The target is a bacterial alpha-1,6-glucosidase domain-containing protein.

Target sequence: NANIKPAPADIAYARDTFRDLLAIRSSSTLFRLRTAEDIKQRLRFFNTGPSQVPTVIAAHIDGKGYAGARFKSITYLINVDKVAQRITVDEEKGRNYQLHPVHTRMTAGDKRVASEAKYDKTTGTYVIPARSAVVFVEN

Starting binder: SDKAWAALADFILDGYMDDEQKKEFKKGLKEMKKEYGLSDETVKAFIKAVESDDPFAFYQALLS

The two are predicted to dock like this:
Amino acid sequence: NANIKPAPADIAYARDTFRDLLAIRSSSTLFRLRTAEDIKQRLRFFNTGPSQVPTVIAAHIDGKGYAGARFKSITYLINVDKVAQRITVDEEKGRNYQLHPVHTRMTAGDKRVASEAKYDKTTGTYVIPARSAVVFVEN
Amino acid sequence: SDKAWAALADFILDGYMDDEQKKEFKKGLKEMKKEYGLSDETVKAFIKAVESDDPFAFYQALLS
Repeated sequence: NANIKPAPADIAYARDTFRDLLAIRSSSTLFRLRTAEDIKQRLRFFNTGPSQVPTVIAAHIDGKGYAGARFKSITYLINVDKVAQRITVDEEKGRNYQLHPVHTRMTAGDKRVASEAKYDKTTGTYVIPARSAVVFVEN
Repeated sequence: SDKAWAALADFILDGYMDDEQKKEFKKGLKEMKKEYGLSDETVKAFIKAVESDDPFAFYQALLS
């Protein structure tokens, strides 16, 4: 399309989002589980049943006892849809989650995460903004 | 380069890169690899994701 010209804000958004997600990745060895056995024991995908939201990946990583984890656990969610998505995961009830600190710092590239992403511990319900990756952590 | 970041912005926002954007992203990926200390495995995963038009794969490569 000859008339498509990316806006400077879109370039900065992409660069800052890329930088933020790499910073989150670097913050914990849970994003770099070393063995197939660690993956089998610690990583669990949700939103996989017959009522799945097809544009969302959601996964939990158990960090208890894992060197360099820095968090007791992590749940990350990726929403590739152009609208915000909501998923409810019964086994995620009762977690003591906060957004990863990178999402809430002043230099965060995607301000929608801090203002729009939600986790409800009573229901195990997540809200994920459109076109975003969101990481919740338990300290 | 700005062209590589613009291609990535379109991929994130629209889920797609055309062939020219894929070329520009792959060219810029060498600079990104150096700047951010990305592994060869991560670079290959990024290339695979954009060649497959798969933004899930791209986000997962960033997080794993």

Every structure here is a prediction, and every binding outcome is inferred from those models rather than measured.

The likely effect of F46L with P55T is stronger predicted binding. Binder Leu46 keeps the contact phenylalanine made with target Phe18, and binder Thr55 meets target Val80 as proline did. Such similar contacts don't explain the gain. This mutant becomes the reference, the design that further edits build on.

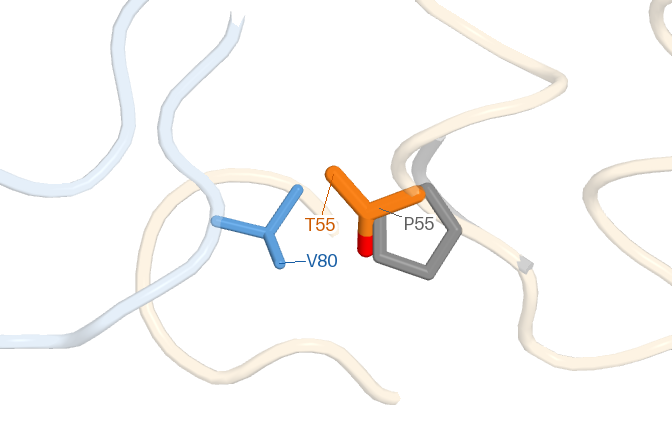
P55T beside target Val80, with the old side chain gray, the new one orange and the target blue. Dashes in these pictures mark polar contacts in a single prediction; the text follows the consensus of the predictions, so the two can differ.

F58K with L63P makes predicted binding far weaker. In the reference, binder Phe58 rests on target Phe18, and binder Leu63 on target Leu21, Ile24 and Phe31. The mutant cannot be placed reliably, so its contacts are unknown. A charge at a greasy contact and a proline in helix 4 are both plausible causes.

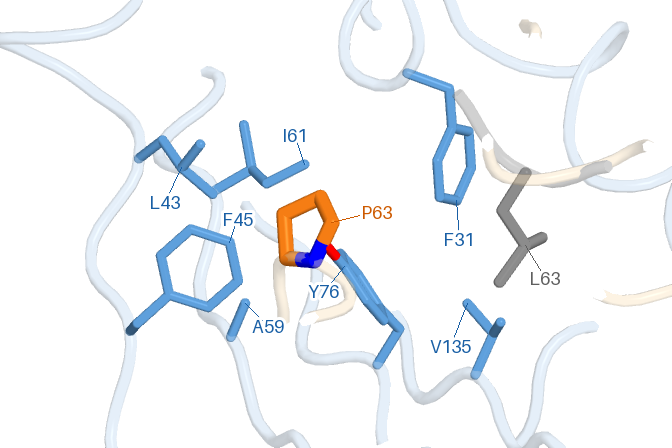
L63P overlaid on the reference pose, near target Phe31, Tyr76 and Val135.

Predicted binding for the L46G/Y59A mutant seems far weaker than for the reference. Binder Gly46 loses target Phe18. Binder Tyr59 touched target Leu21, Ile78, Ser132 and Ala133 and hydrogen-bonded to the Arg131 backbone, whereas alanine reaches only Ile78. Both truncations probably leave gaps.

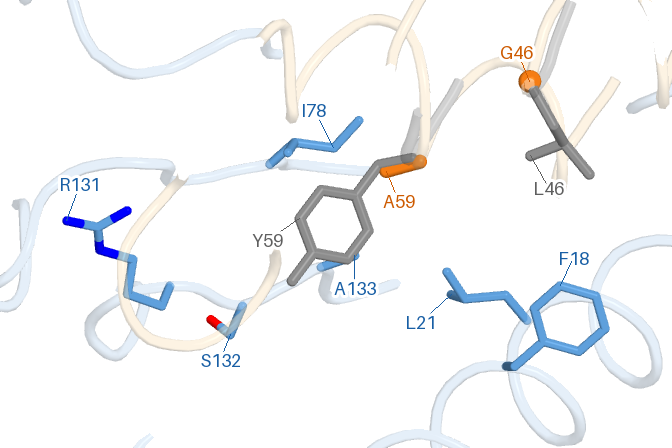
Y59A and L46G with target Phe18, Leu21, Ile78 and Arg131.

Against the target, the A9T/L38A/L62V mutant is predicted to perform far worse than the reference. Binder Thr9 adds hydrogen bonds to the backbone of target Asp10 and Ala14, and binder Val62 keeps leucine's partners. However, binder Ala38 no longer reaches target Leu22, and lost hydrophobic packing may outweigh the new bonds.

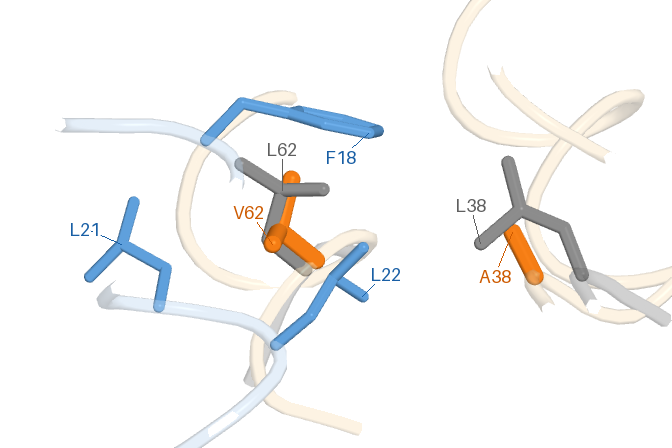
L62V and L38A with target Phe18, Leu21 and Leu22.

The expected effect of Y36S with L62F is that binding gets neither stronger nor weaker. Binder Ser36 gives up tyrosine's contacts with target Phe18, Arg19 and Leu22. Binder Phe62 still covers target Phe18, Leu21 and Leu22 and adds a backbone hydrogen bond to Arg25. The edits may offset each other, or both may matter little. Neither is kept.

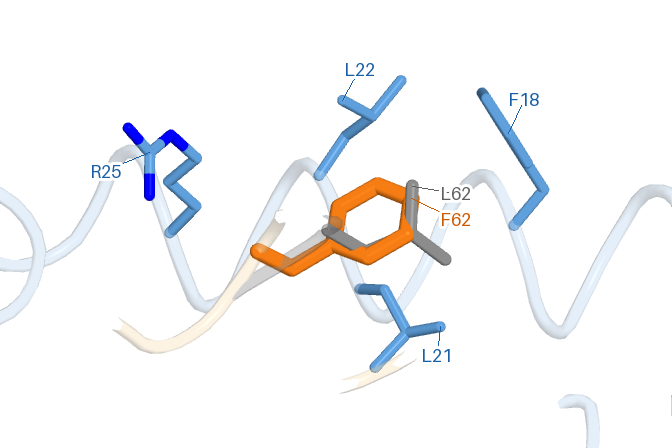
L62F with target Phe18, Leu21, Leu22 and Arg25.

Combining L13M, M32I and Y59E makes modelled binding far weaker. Binder residue 13 shifts from target Tyr13 to Asp10, and binder Ile32 gains firmer contact with target Phe18. Of tyrosine's partners, binder Glu59 retains only target Ile78. A carboxylate probably suits this largely nonpolar site poorly.

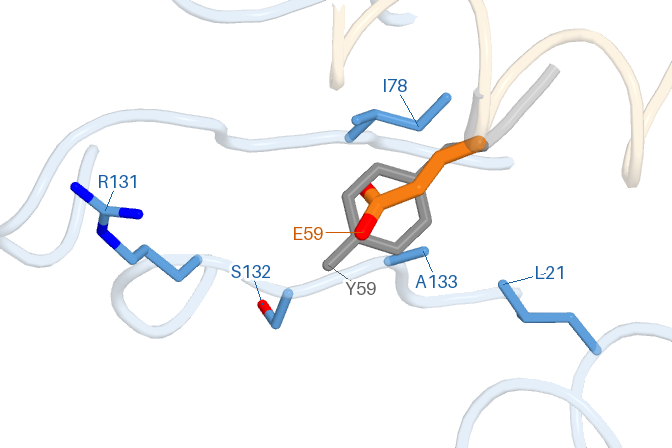
Y59E with target Leu21, Ile78, Arg131, Ser132 and Ala133.

Computed binding strength for the A6E/L38F/L46F mutant seems far lower than for the reference. Binder residue 6 trades target Pro6 for Ile11. Binder Phe38 touches target Phe18 as well as Leu22, and the restored binder Phe46 stays on target Phe18. Two added rings might crowd that area, though the contacts show no clear cause.

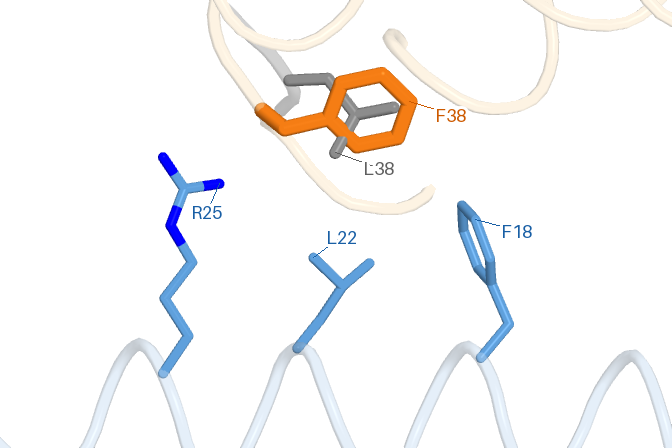
L38F with target Phe18, Leu22 and Arg25.

The A6V/F11R mutant is predicted to perform worse against the target than the reference. Binder Val6 keeps target Pro6 and adds Ile11, while binder Arg11 loses phenylalanine's faint contact with target Arg131. Binder Leu46 and Phe58 both come off target Phe18, so the cost may be indirect.

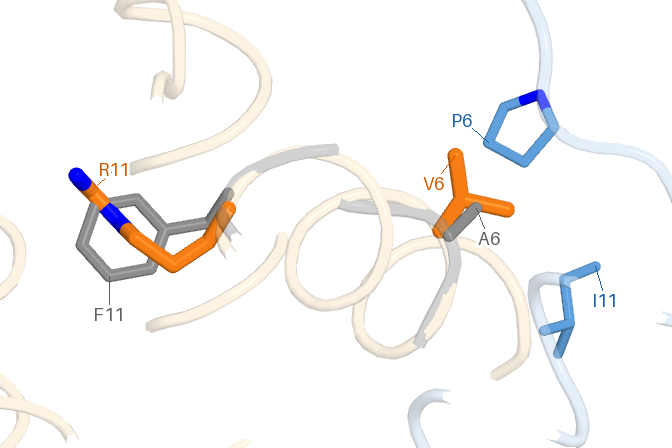
A6V and F11R with target Pro6 and Ile11.

The likely effect of W5T with M32G is far weaker predicted binding. Binder Trp5 spans target Ile11, Ala14, Arg15 and Phe18, but threonine reaches only Ile11 and Arg15. Binder Gly32 loses a marginal contact with target Phe18. Losing the broad indole surface is a plausible cause, and glycine may also loosen helix 2.

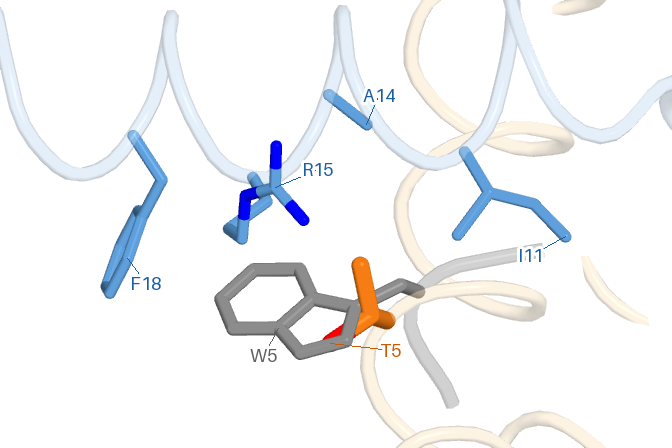
W5T with target Ile11, Ala14, Arg15 and Phe18.

F11A with F56I makes computed binding weaker. Binder residue 11 only grazes target Arg131 before and after. Binder Phe56 lay across target Thr55, Val56, Ile57, Ile78 and Val80, of which isoleucine keeps Ile57 and Val80. That is the visible loss, but removing the binder's Phe11 ring could instead affect its own fold.

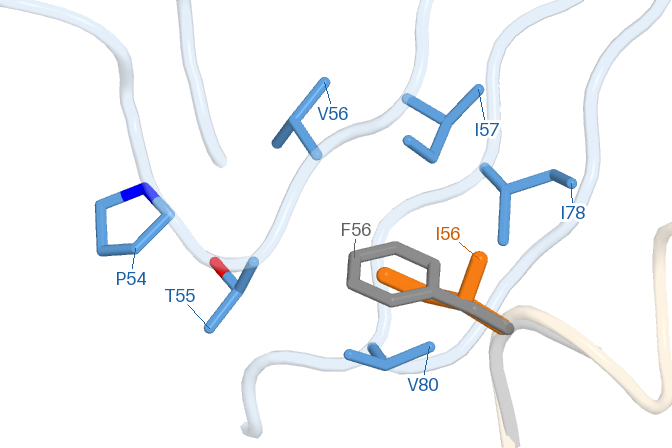
F56I with target Thr55, Val56, Ile57, Ile78 and Val80.

Predicted binding for the Y59L/L63F mutant seems far weaker than for the reference. Binder Phe63 spreads further than leucine, adding target Tyr76, Ile78, Ala133 and Val135. Binder Leu59 keeps only target Ile78 and cannot make tyrosine's hydrogen bond. Together with the alanine and glutamate mutants, this suggests that position 59 needs tyrosine's reach and hydroxyl, although it was never edited alone.

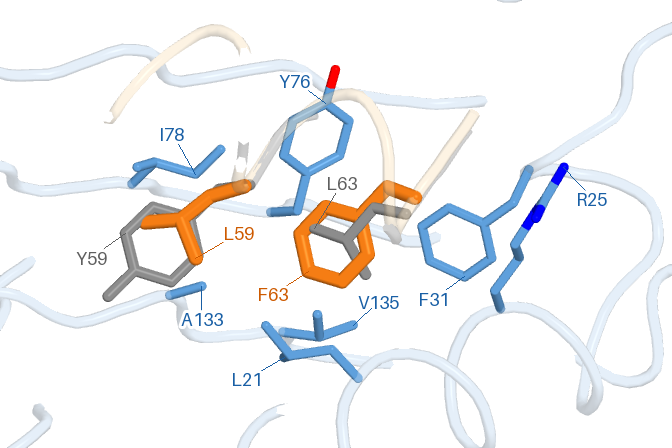
L63F and Y59L with target Leu21, Phe31, Tyr76 and Ile78.

Against the target, the L13K/T42M mutant is predicted to perform better than the reference. Binder residue 13 exchanges packing against target Tyr13 for a backbone hydrogen bond to Arg131. Binder Met42 replaces threonine's hydrogen bond to target Arg25 with packing against Leu22 and Arg25. Methionine may extend the hydrophobic patch, and lysine may suit the nearby target Asp10. Both edits join the reference.

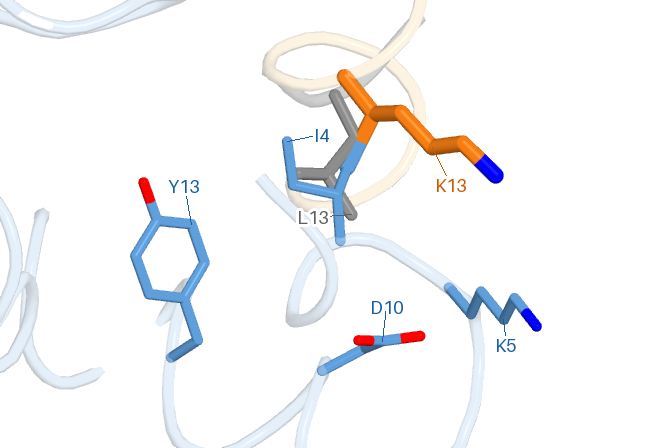
L13K with target Ile4, Lys5, Asp10 and Tyr13.

The expected effect of L8Y with L38F is that binding gets far weaker. Binder Tyr8 keeps target Ala14 and Phe18, and binder Phe38 keeps target Phe18 and Leu22. Yet binder Tyr36 and Leu46 lose target Phe18, as if the larger rings displace their neighbours. Both mutants containing L38F fare badly.

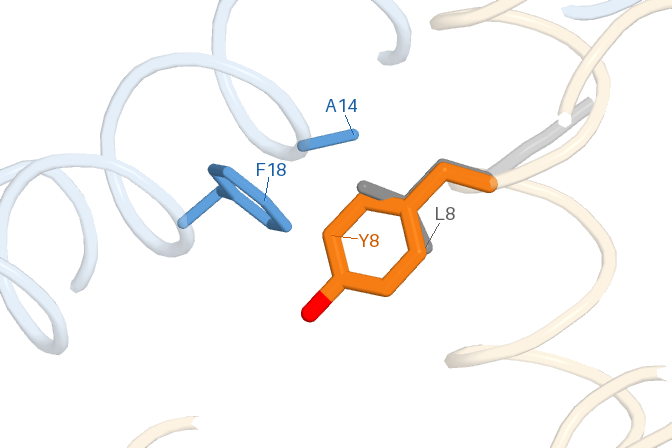
L8Y with target Ala14 and Phe18.

Combining I12L, S52A and F56A makes predicted binding stronger. Binder Leu12 keeps target Tyr13 and adds Thr17, while binder residue 52 has no lasting target contact either way. Binder Ala56 retains only target Val80, so the ring's broad contact is dispensable here, which weakens the case against F56I earlier. No single edit can take the credit, and all three enter the reference.

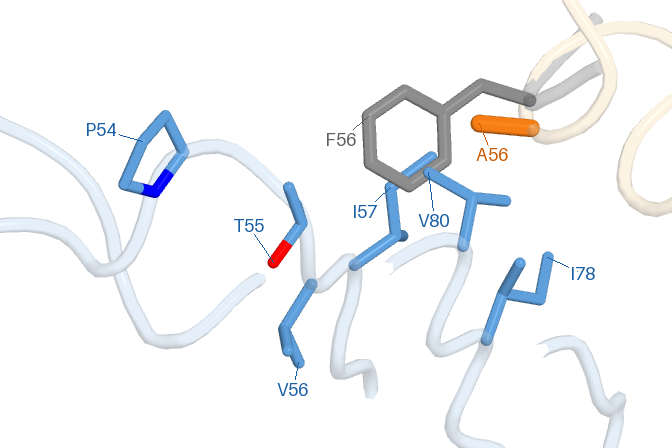
F56A with target Thr55, Val56, Ile57, Ile78 and Val80.

Modelled binding strength for the L8F/M32E mutant seems lower than for the reference. Binder Phe8 meets target Ala14 and Phe18 just as leucine did, and binder Glu32 loses methionine's light touch on target Phe18. Binder Met42 also slips off target Leu22. Either bulk at 8 or charge at 32 could disturb the fit.

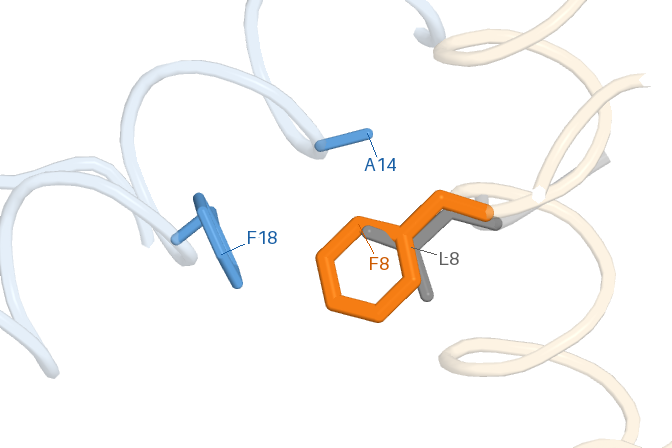
L8F with target Ala14 and Phe18.

The K13L/D14P/S64N mutant is expected to perform worse against the target than the reference. In the current reference, binder Lys13 forms a salt bridge with target Asp10, which leucine reduces to simple packing. Binder residue 14 still only brushes target Arg131, and binder Asn64 adds a hydrogen bond to target Tyr76. The lost charge pair, or proline straining helix 1, may outweigh that addition.

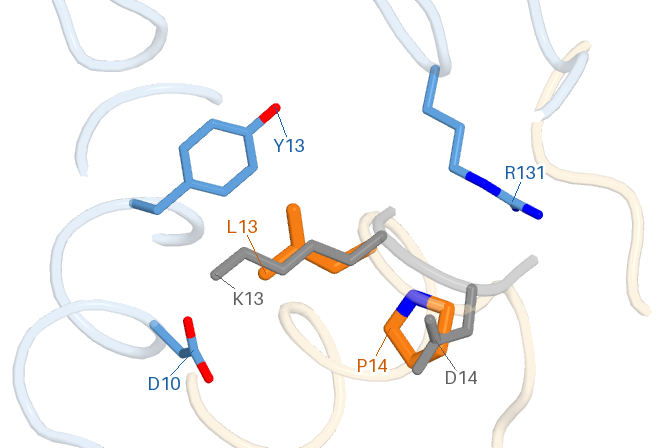
K13L and D14P with target Asp10, Tyr13 and Arg131.

The likely effect of Y36E with T55V is no real change in predicted binding. Binder Glu36 loses target Phe18 but keeps Leu22 and Arg19, now forming a salt bridge with the arginine. Binder Val55 sits more firmly on target Val80. As with serine, position 36 seems to manage without its ring. The reference stays unchanged.

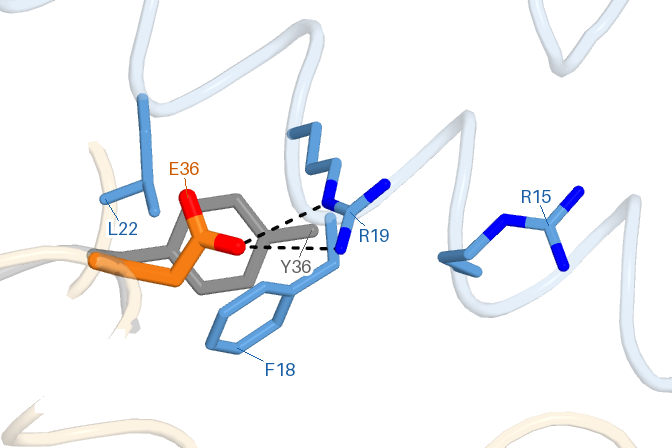
Y36E with target Arg15, Phe18, Arg19 and Leu22.

M42D with Q60A leaves computed binding about the same. Binder Asp42 swaps methionine's packing against target Leu22 and Arg25 for a salt bridge with Arg25. Binder Ala60 loses glutamine's hydrogen bond and packing with target Tyr76. The charge pair may compensate for those losses, but neither edit is carried forward.

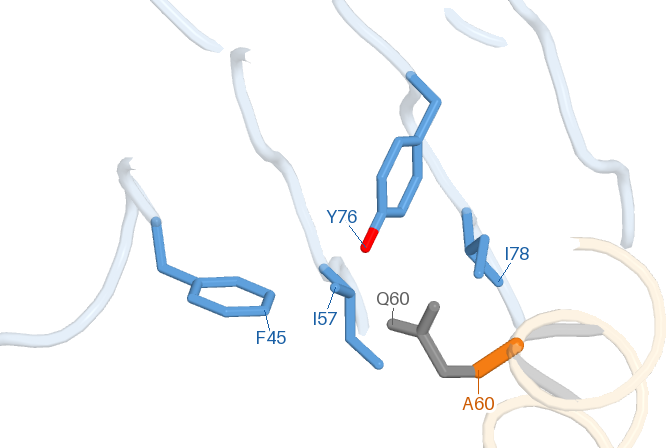
Q60A with target Phe45, Ile57, Tyr76 and Ile78.

The best design carries I12L, L13K, T42M, F46L, S52A, P55T and F56A. It is predicted to bind far better than the starting binder, with a confidently modelled interface.

Final binder: SDKAWAALADFLKDGYMDDEQKKEFKKGLKEMKKEYGLSDEMVKALIKAVEADDTAAFYQALLS

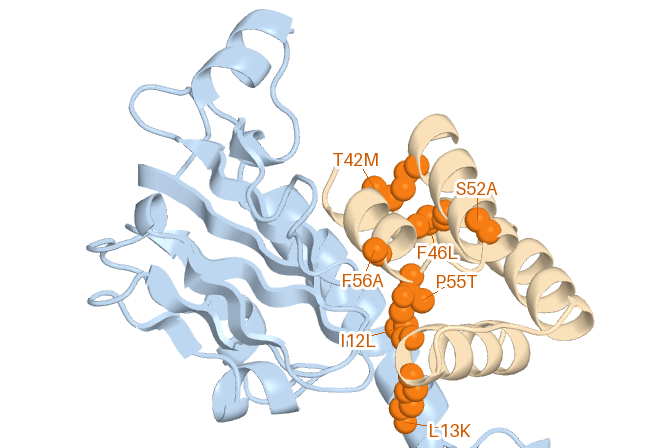
The final complex, with the target pale blue, the binder pale orange and side chains that differ from the start as orange spheres.

Because the edits came in groups, preferences at single positions are inferences. The predictions favor close hydrophobic cover of target Ala14, Phe18, Leu21 and Leu22, supplied by binder Trp5, Phe58 and leucines at 8, 38, 46 and 62. They also favor binder Tyr59 reaching the backbone of target Arg131, binder Leu63 against target Phe31, binder Leu12 against target Tyr13 and Thr17, and binder Lys13 pairing with target Asp10.

There is more freedom at binder positions 36 and 42, which accept acidic residues facing target Arg19 and Arg25, at 62, which accepts phenylalanine, and at 56, where alanine can suffice. In the binder, the predictions argue against replacing Tyr59, shrinking Trp5, Leu38 or Leu46, adding aromatic bulk at 8 or 38, placing charge at 58, and introducing proline at 14 or 63. Binder Ala6, Phe11 and Met32 also look best left alone, since every mutant that changes them is predicted to bind more weakly.